The target is a DUF4258 domain-containing protein from Sphingomonadaceae: MIGTHYAVNAPMTNHALCRQQQRSIPQAVIDALLDFGERRPAGDGAESVYFTKRTWRRFASYVGVAVKGFERYRSCYVIEARDGTIVTAAFRH

The starting binder is a nanobody of 119 residues: EVQLQESGGGLVQAGGSLRLSCAASGRTFSISYMGWFRQAPGKEREFVAEIRIDDGSTYYADSVKGRFTISRDNAKNTVYLQMNSLKPEDTAVYYCAAFVYSSGFSFYWGQGTQVTVSS

Predicted structure:
């Protein structure tokens, strides 16, 4: 929601539905991506969700100094299917 | 608003076991996930395991899957990491983490506990 900050509303926590290896990405990071990330079409109704400089800054402003433990995950992205299933969670190159 | 205290680290021989504990205090009812990360000298902090508080679902890094088990007690304020079949490459400072996704978005870290696995 633009202009409001809400609690994460359970977009998907169905860990059994992640088809591609997450390369040790915690589920909590996936939830953060779904709430803060920039979205772009990825074919077949799916979306690519990832941090930009701006969305990472917004996320970092929420978590404060604790974000320093998560810098490696700035390059993570997910592919979310139309039904909300996380098809892929991985690091960008 | 949430404080985390780890315990249970130490020196152990390769092949051995340790059990780490993390006690949460403060606004613990709002915690969505608790988990463990580790950091070896000269490396970035990496994910180890996490548990979703509301349904008990567990998630593990590939490097520890089958050897480590995350669990929580009935009070739901403490999580454990049972580490079996330890290897020298498991040597690190282990950090407890708590993640809150209600009415805001927050992460909390503990202070860390050292695990050293001798060969």
């Amino acid at each position: 929601m633009i202009g409001t900050h809400y609690a994460v509303n359970a977009p998907m926590t169905n860990h059994a539905l992640c088809r591609q290896q997450q390369r040790s990405i915690p589920q909590a990071v996936i939830d953060a991506l779904l709430d803060f990330g920039e979205r772009r079409p990825a074919g077949d109704g799916a979306e690519s969700v990832y941090f930009t400089k701006r969305t990472w800054r917004r996320f970092a402003s929420y978590v404060g100094v604790a974000v320093k433990g998560f810098e490696r995950y700035r390059s993570c992205y997910v592919i979310e299917a139309r039904d909300g299933t996380i098809v892929t969670a991985a690091f960008r190159h | 608003e949430v404080q985390l205290q780890e315990s249970g680290g130490g020196l152990v021989q390769a092949g051995g076991s340790l059990r780490l504990s993390c006690a949460a205090s403060g606004r613990t009812f709002s915690i969505s996930y608790m988990g463990w990360f580790r950091q070896a000298p000269g490396k970035e902090r990496e994910f180890v395991a996490e548990i979703r508080i509301d349904d008990g679902s567990t998630y593990y890094a590939d490097s520890v899957k089958g050897r480590f088990t995350i669990s929580r007690d009935n009070a739901k304020n403490t999580v454990y990491l049972q580490m079996n079949s330890l290897k020298p490459e498991d040597t690190a400072v282990y950090y407890c983490a708590a993640f809150v996704y209600s009415s805001g978005f927050s992460f909390y870290w503990g202070q860390g506990t050292q695990v050293t696995v001798s060969s």

The site is largely helical, taking in the target's Q27, A28, D31, A32 and D35 and much of the stretch from F59 to Y73, along with loop residues such as S24 to P26. The nanobody meets it with both its CDR loops and its framework. All mutations are in the nanobody, and numbering runs sequentially along each chain, with no antibody scheme. The structures and binding effects described here are predictions, and none has been measured.

What does S102A do in CDR3? The serine has no lasting contact with the target, and the predicted effect is neutral. Alanine makes none either, so the hydroxyl seems dispensable. The starting nanobody remains the best design so far.

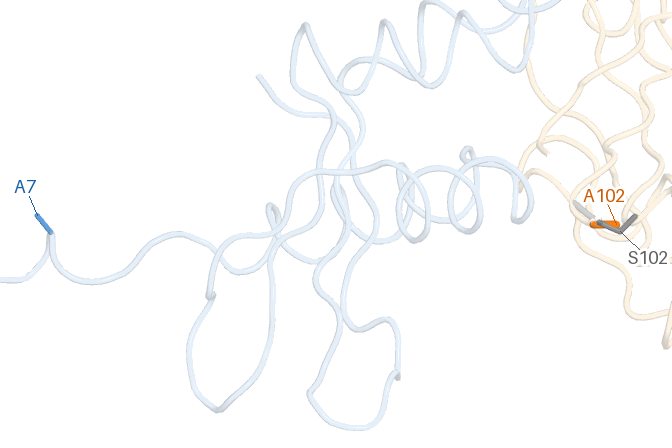
S102A is shown near the target's A7, with the old side chain gray, the new one orange and target residues blue. In every panel, a dashed line is a polar contact in that particular model; the text goes by what most predictions agree on, which may be fewer bonds.

How does E50Q fare in CDR2? The glutamate lies against the target's P26 and Q27 and hydrogen bonds to the backbone of Q27 and A28. This mutation is computed to be unfavorable, and the complex no longer has a reliable pose. Glutamine has nearly the same shape, so the charge probably matters: a carboxylate is a strong acceptor for backbone NH groups.

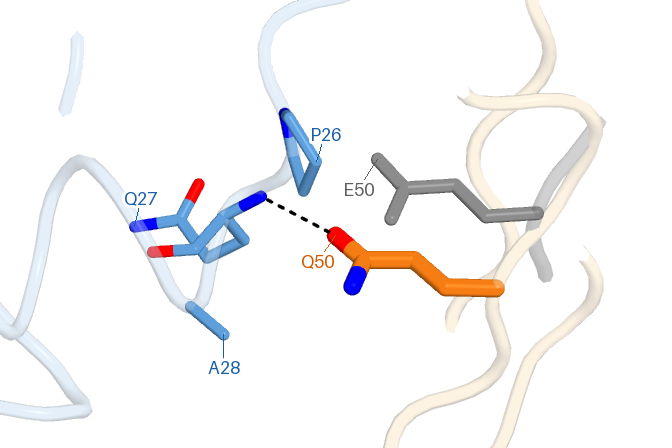
E50Q is shown with the target's P26, Q27 and A28.

What happens with F105V? This CDR3 phenylalanine rests in a hydrophobic patch formed by the target's A32, F36, F59, Y62 and V63. Predicted binding is about the same, and the mutation is not kept. Valine only grazes the target's D35, Y62 and V63, and the contacts do not explain why losing so much packing costs so little.

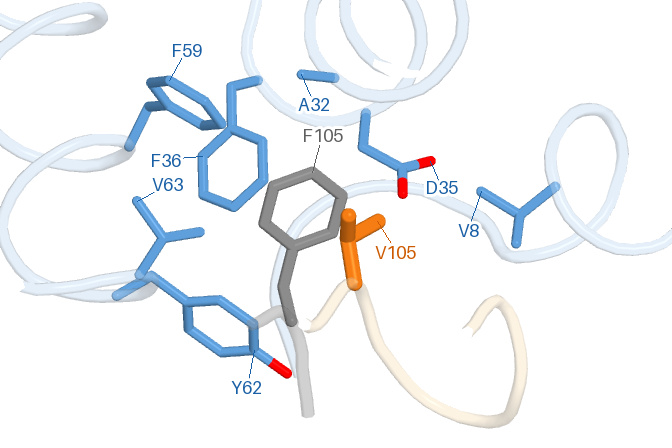
F105V is shown among the target's A32, D35, F36, F59, Y62 and V63.

What about E50I, which puts a branched hydrocarbon where the glutamate meets the target's P26, Q27 and A28? The design is a poorer predicted binder, and its placement on the target is uncertain. Isoleucine cannot accept hydrogen bonds, so like glutamine it probably fails to replace the carboxylate.

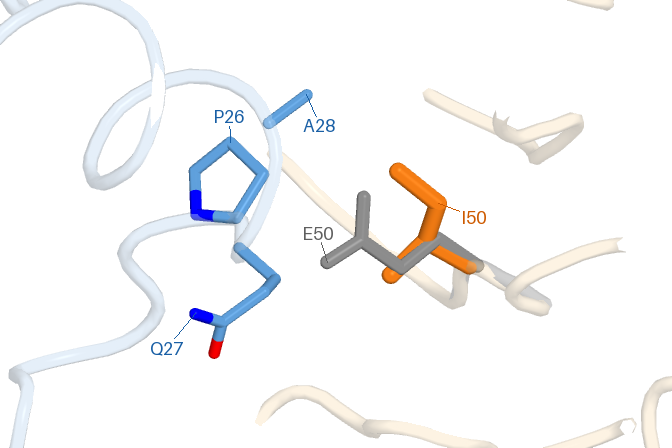
E50I, laid onto the earlier design's pose, is shown with the target's P26, Q27 and A28.

How does CDR1 respond to Y33W? The tyrosine touches the target's Q27, A28 and D31 and hydrogen bonds to D31. The predicted effect is negative, with no dependable arrangement of the two proteins. Tryptophan is bulkier and lacks the hydroxyl, so it may fit this helix surface less well.

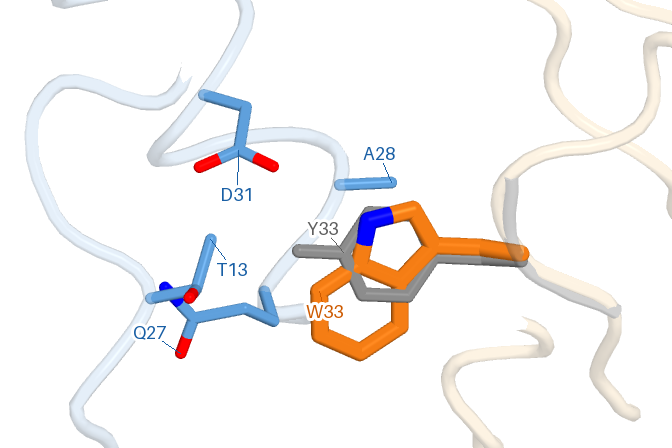
Y33W, laid onto the earlier design's pose, is shown with the target's Q27, A28 and D31.

What comes of D54S+Y101N? D54, in CDR2, has no persistent target contact, while Y101, in CDR3, touches the target's V8 and D31 and hydrogen bonds to the backbone of A28. The pair is computed to be favorable and becomes the best design so far. S54 is also out of contact, and N101 only brushes the target's D31. The nanobody's F105 gains contact with D31 and loses the target's Y62, while its Y33 loses the hydrogen bond to D31. These contacts do not explain the gain, and this design alone cannot assign it to either mutation.

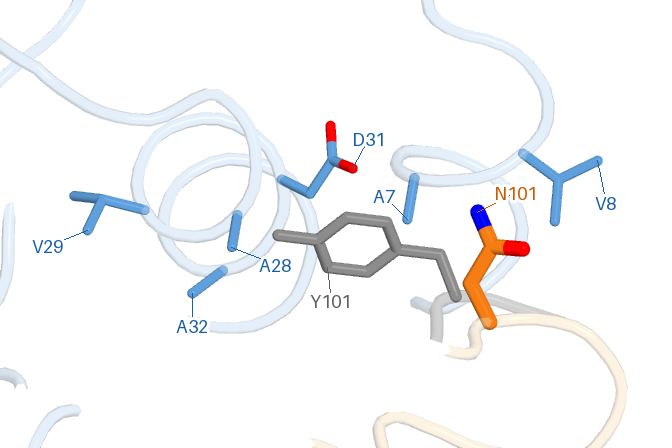
Y101N is shown with the target's V8, A28, D31 and A32.

What does N101Y do, returning tyrosine to a position where asparagine just reaches the target's D31? The result is a better predicted binder and is carried forward. Y101 lies against D31 and hydrogen bonds to it, probably helped by its longer reach, and the nanobody's F105 regains the target's Y62. The best design so far now differs from the start only by D54S, so that mutation is a predicted gain by itself, though no direct contact accounts for it.

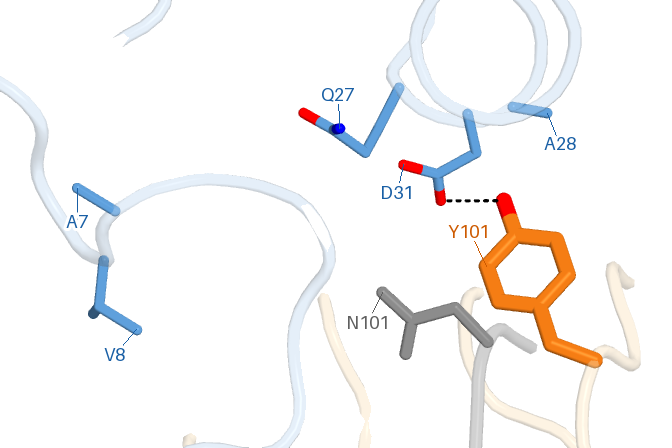
N101Y is shown with the target's V8, Q27, A28 and D31.

How does D55Y turn out, next door in CDR2? The aspartate makes no regular contact with the target. The mutation is computed to be strongly unfavorable, and the binding pose becomes unreliable. No lost contact explains this, although aspartate often supports tight turns and a large ring might disturb the loop.

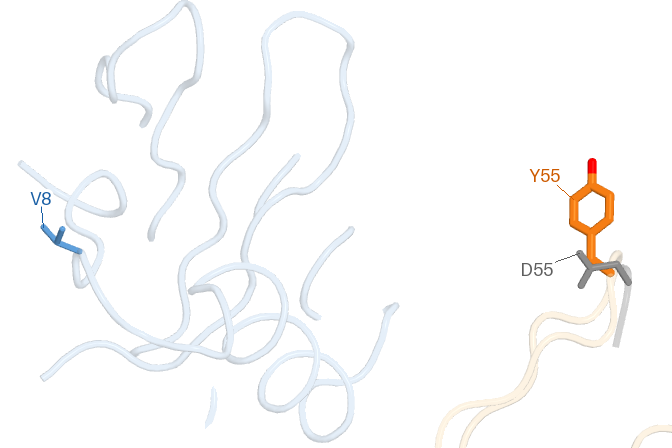
D55Y is shown near the target's V8.

What is the effect of F105H? In the best design so far, the phenylalanine touches the target's D31, A32, F59, Y62 and V63. The predicted effect is strongly negative. The nanobody shifts, and histidine lies against the target's D35 and F36, hydrogen bonding to D35. The nanobody's Y33 recovers its bond to D31, but its E44 and E46 lose the target's R72 and its F107 loses A28. The new polar bonds apparently do not repay the lost packing.

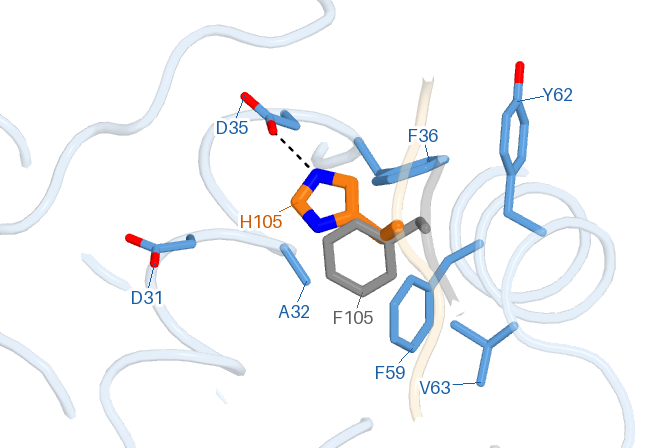
F105H is shown among the target's D31, D35, F36, F59, Y62 and V63.

What about Y33A, which removes a CDR1 ring that now touches only the target's Q27? This design is a much poorer predicted binder, with no trustworthy pose. Since tryptophan also loses ground here, the position seems to need a side chain of tyrosine's size and shape, perhaps to brace the neighboring loops as well.

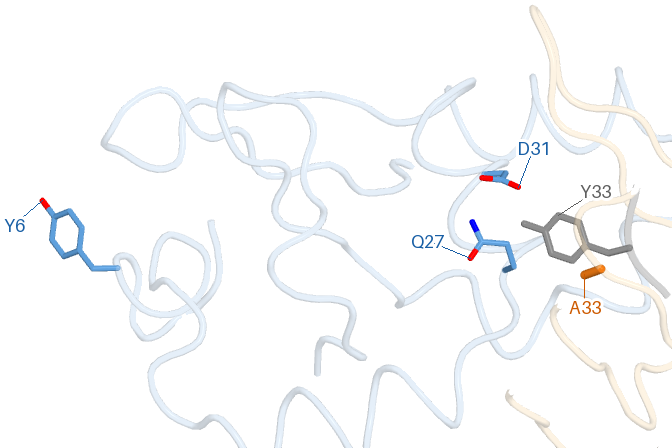
Y33A is shown with the target's Y6, Q27 and D31.

How does F99L fare in CDR3, where the phenylalanine rests against the target's A28? It is computed to be highly unfavorable, and the nanobody has no well-defined position on the target. Leucine is still hydrophobic, which suggests that the flat shape or the reach of an aromatic ring matters here.

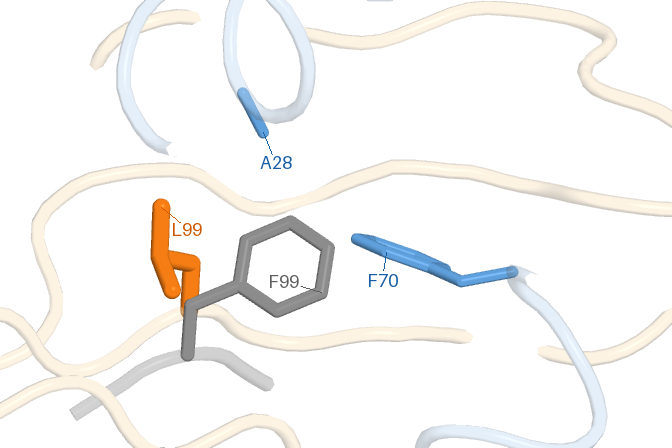
F99L is shown with the target's A28 and F70.

What does F105V do now that S54 is present? The phenylalanine it replaces touches the target's D31, A32, F59, Y62 and V63. This time the predicted effect is large and negative. The pose moves, and valine is left touching only the target's F36. It may be too small to hold this design in place, but the same mutation is neutral in the starting nanobody, so the cost seems to depend on the background or its pose.

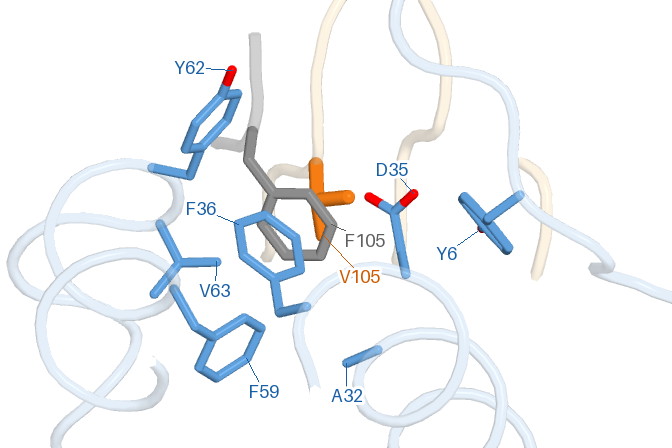
F105V is shown with the target's A32, D35, F36, F59, Y62 and V63.

And F105L, which offers a longer aliphatic side chain to the same patch around the target's F59, Y62 and V63? It gives a poorer predicted binder, though the loss is smaller than with valine in this background. The nanobody again shifts, and leucine touches only the target's A32. It probably fills less of the patch than the ring does.

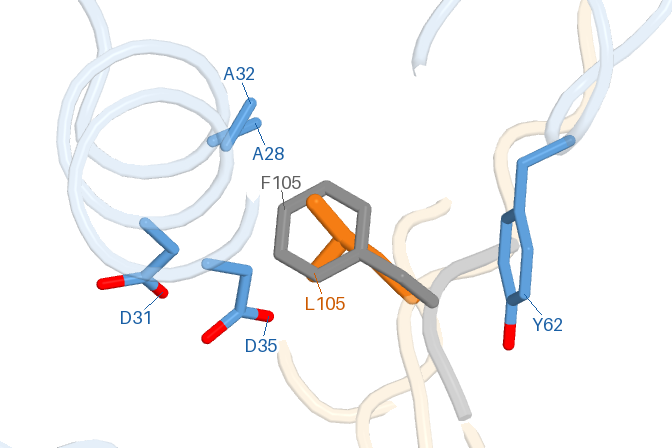
F105L is shown with the target's A28, D31, A32, D35 and Y62, with the old binder laid onto the new pose.

How does F105W compare, with a larger ring replacing the one that meets the target's F59, Y62 and V63? The mutation is computed to be unfavorable. Tryptophan lies along the target's D31, A32, D35 and F36 and hydrogen bonds to D35, but it misses F59, Y62 and V63. As with histidine, a bond to D35 seems a poor trade for that nonpolar contact.

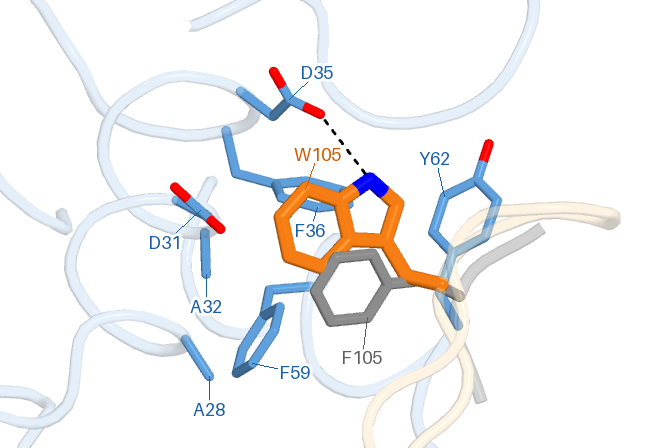
F105W is shown with the target's D31, A32, D35, F36, F59 and Y62.

What follows from Y59W in CDR2? The nanobody's tyrosine only skims the target's R23. The predicted effect is sharply negative. Tryptophan settles against the target's Q27, and the nanobody's Y33 gains contact with A28 and D31, including a hydrogen bond to D31. However, its E44 and E46 lose the target's R72, and its F105 loses Y62. The larger ring may improve one edge of the interface at the expense of the rest.

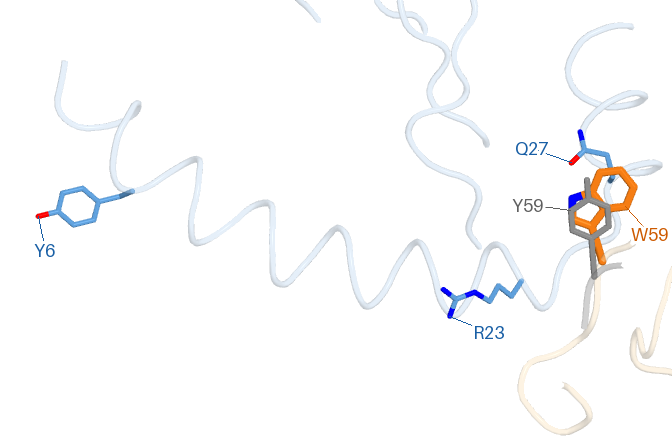
Y59W is shown with the target's Y6, R23 and Q27.

What does E50N do to a position that now hydrogen bonds to the backbone of the target's Q27? The design is a far poorer predicted binder, and its pose is in doubt. Asparagine is both neutral and shorter than glutamate. Together with glutamine and isoleucine, it points to a need for a carboxylate that reaches the start of this helix.

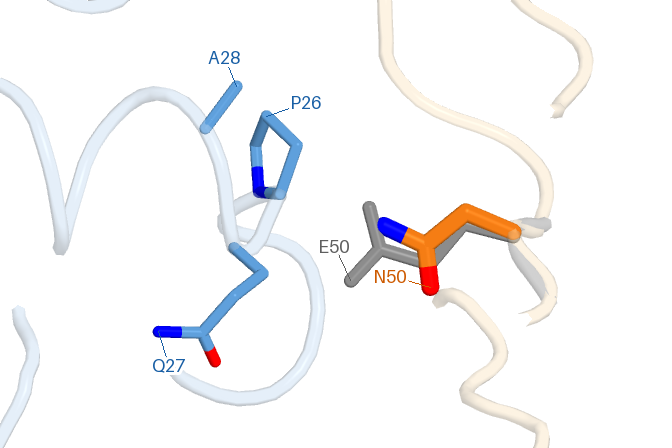
E50N, laid onto the earlier design's pose, is shown with the target's P26, Q27 and A28.

How does R52K+Y101F turn out? R52, in CDR2, lightly touches the target's T4, Y6 and V8, while Y101 contacts and hydrogen bonds to the target's D31. The pair is computed to be very unfavorable, leaving no credible pose. Phenylalanine cannot make that bond, and lysine lacks arginine's broad hydrogen-bonding tip. Either change or both could be responsible.

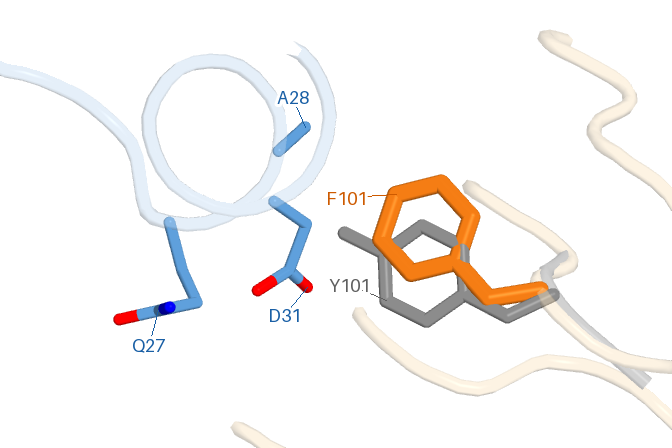
Y101F, laid onto the earlier design's pose, is shown with the target's Q27, A28 and D31.

What happens with F99Y, which adds a hydroxyl to the ring resting on the target's A28? The predicted effect is strongly positive, and the mutation is kept. The pose shifts, and Y99 lies along the target's Q27, A28 and D31 and hydrogen bonds to D31. The nanobody's F105 adds contact with A28, while its Y101 leaves D31 and bonds to the target's H15. Its E44 comes close to the target's like-charged E71, a possible cost. Tyrosine probably succeeds by keeping the ring that leucine lacks while giving D31 a donor.

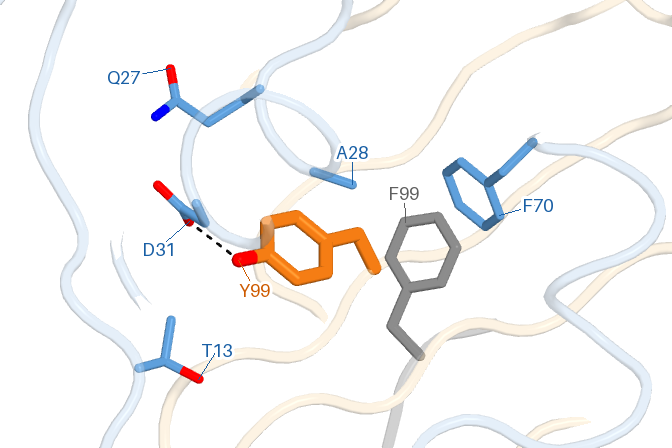
F99Y is shown with the target's Q27, A28, D31 and F70.

The best design overall carries D54S+F99Y, and it is a much better predicted binder than the start, with a confidently modelled interface: EVQLQESGGGLVQAGGSLRLSCAASGRTFSISYMGWFRQAPGKEREFVAEIRISDGSTYYADSVKGRFTISRDNAKNTVYLQMNSLKPEDTAVYYCAAYVYSSGFSFYWGQGTQVTVSS

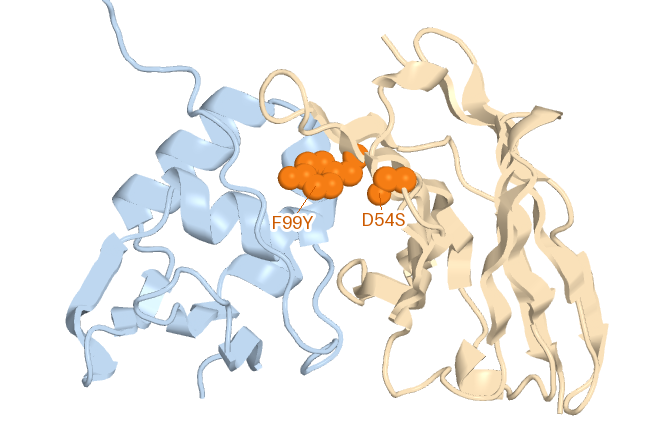
The whole final complex is shown with the target pale blue, the nanobody pale orange and the side chains that differ from the start as orange spheres.

So what does this target want from a binder? Around its P26 to D31, the predictions favor glutamate at nanobody position 50 to bond to the backbone, tyrosine at 33 against Q27, and tyrosine at 99 to cover A28 and bond to D31. Tyrosine is also preferred to asparagine at 101. For the target's patch of A32, F59, Y62 and V63, they favor phenylalanine at 105. Serine at 54 is preferred to aspartate, for reasons the contacts leave open.

Other nanobody residues complete the modelled interface, though their importance is untested. F37 and F47 meet the target's P26 and Y73, F107 and W109 cover its F70, and E44 and E46 lie by its R72.

The predictions argue against neutral residues at nanobody position 50, smaller side chains at 33, 99 or 105, tryptophan at 33, 59 or 105, tyrosine at 55, and the R52K+Y101F pair. They favor new hydrogen bonds where the aromatic packing survives, as with Y99, and disfavor those that replace it, as when position 105 turns toward the target's D35.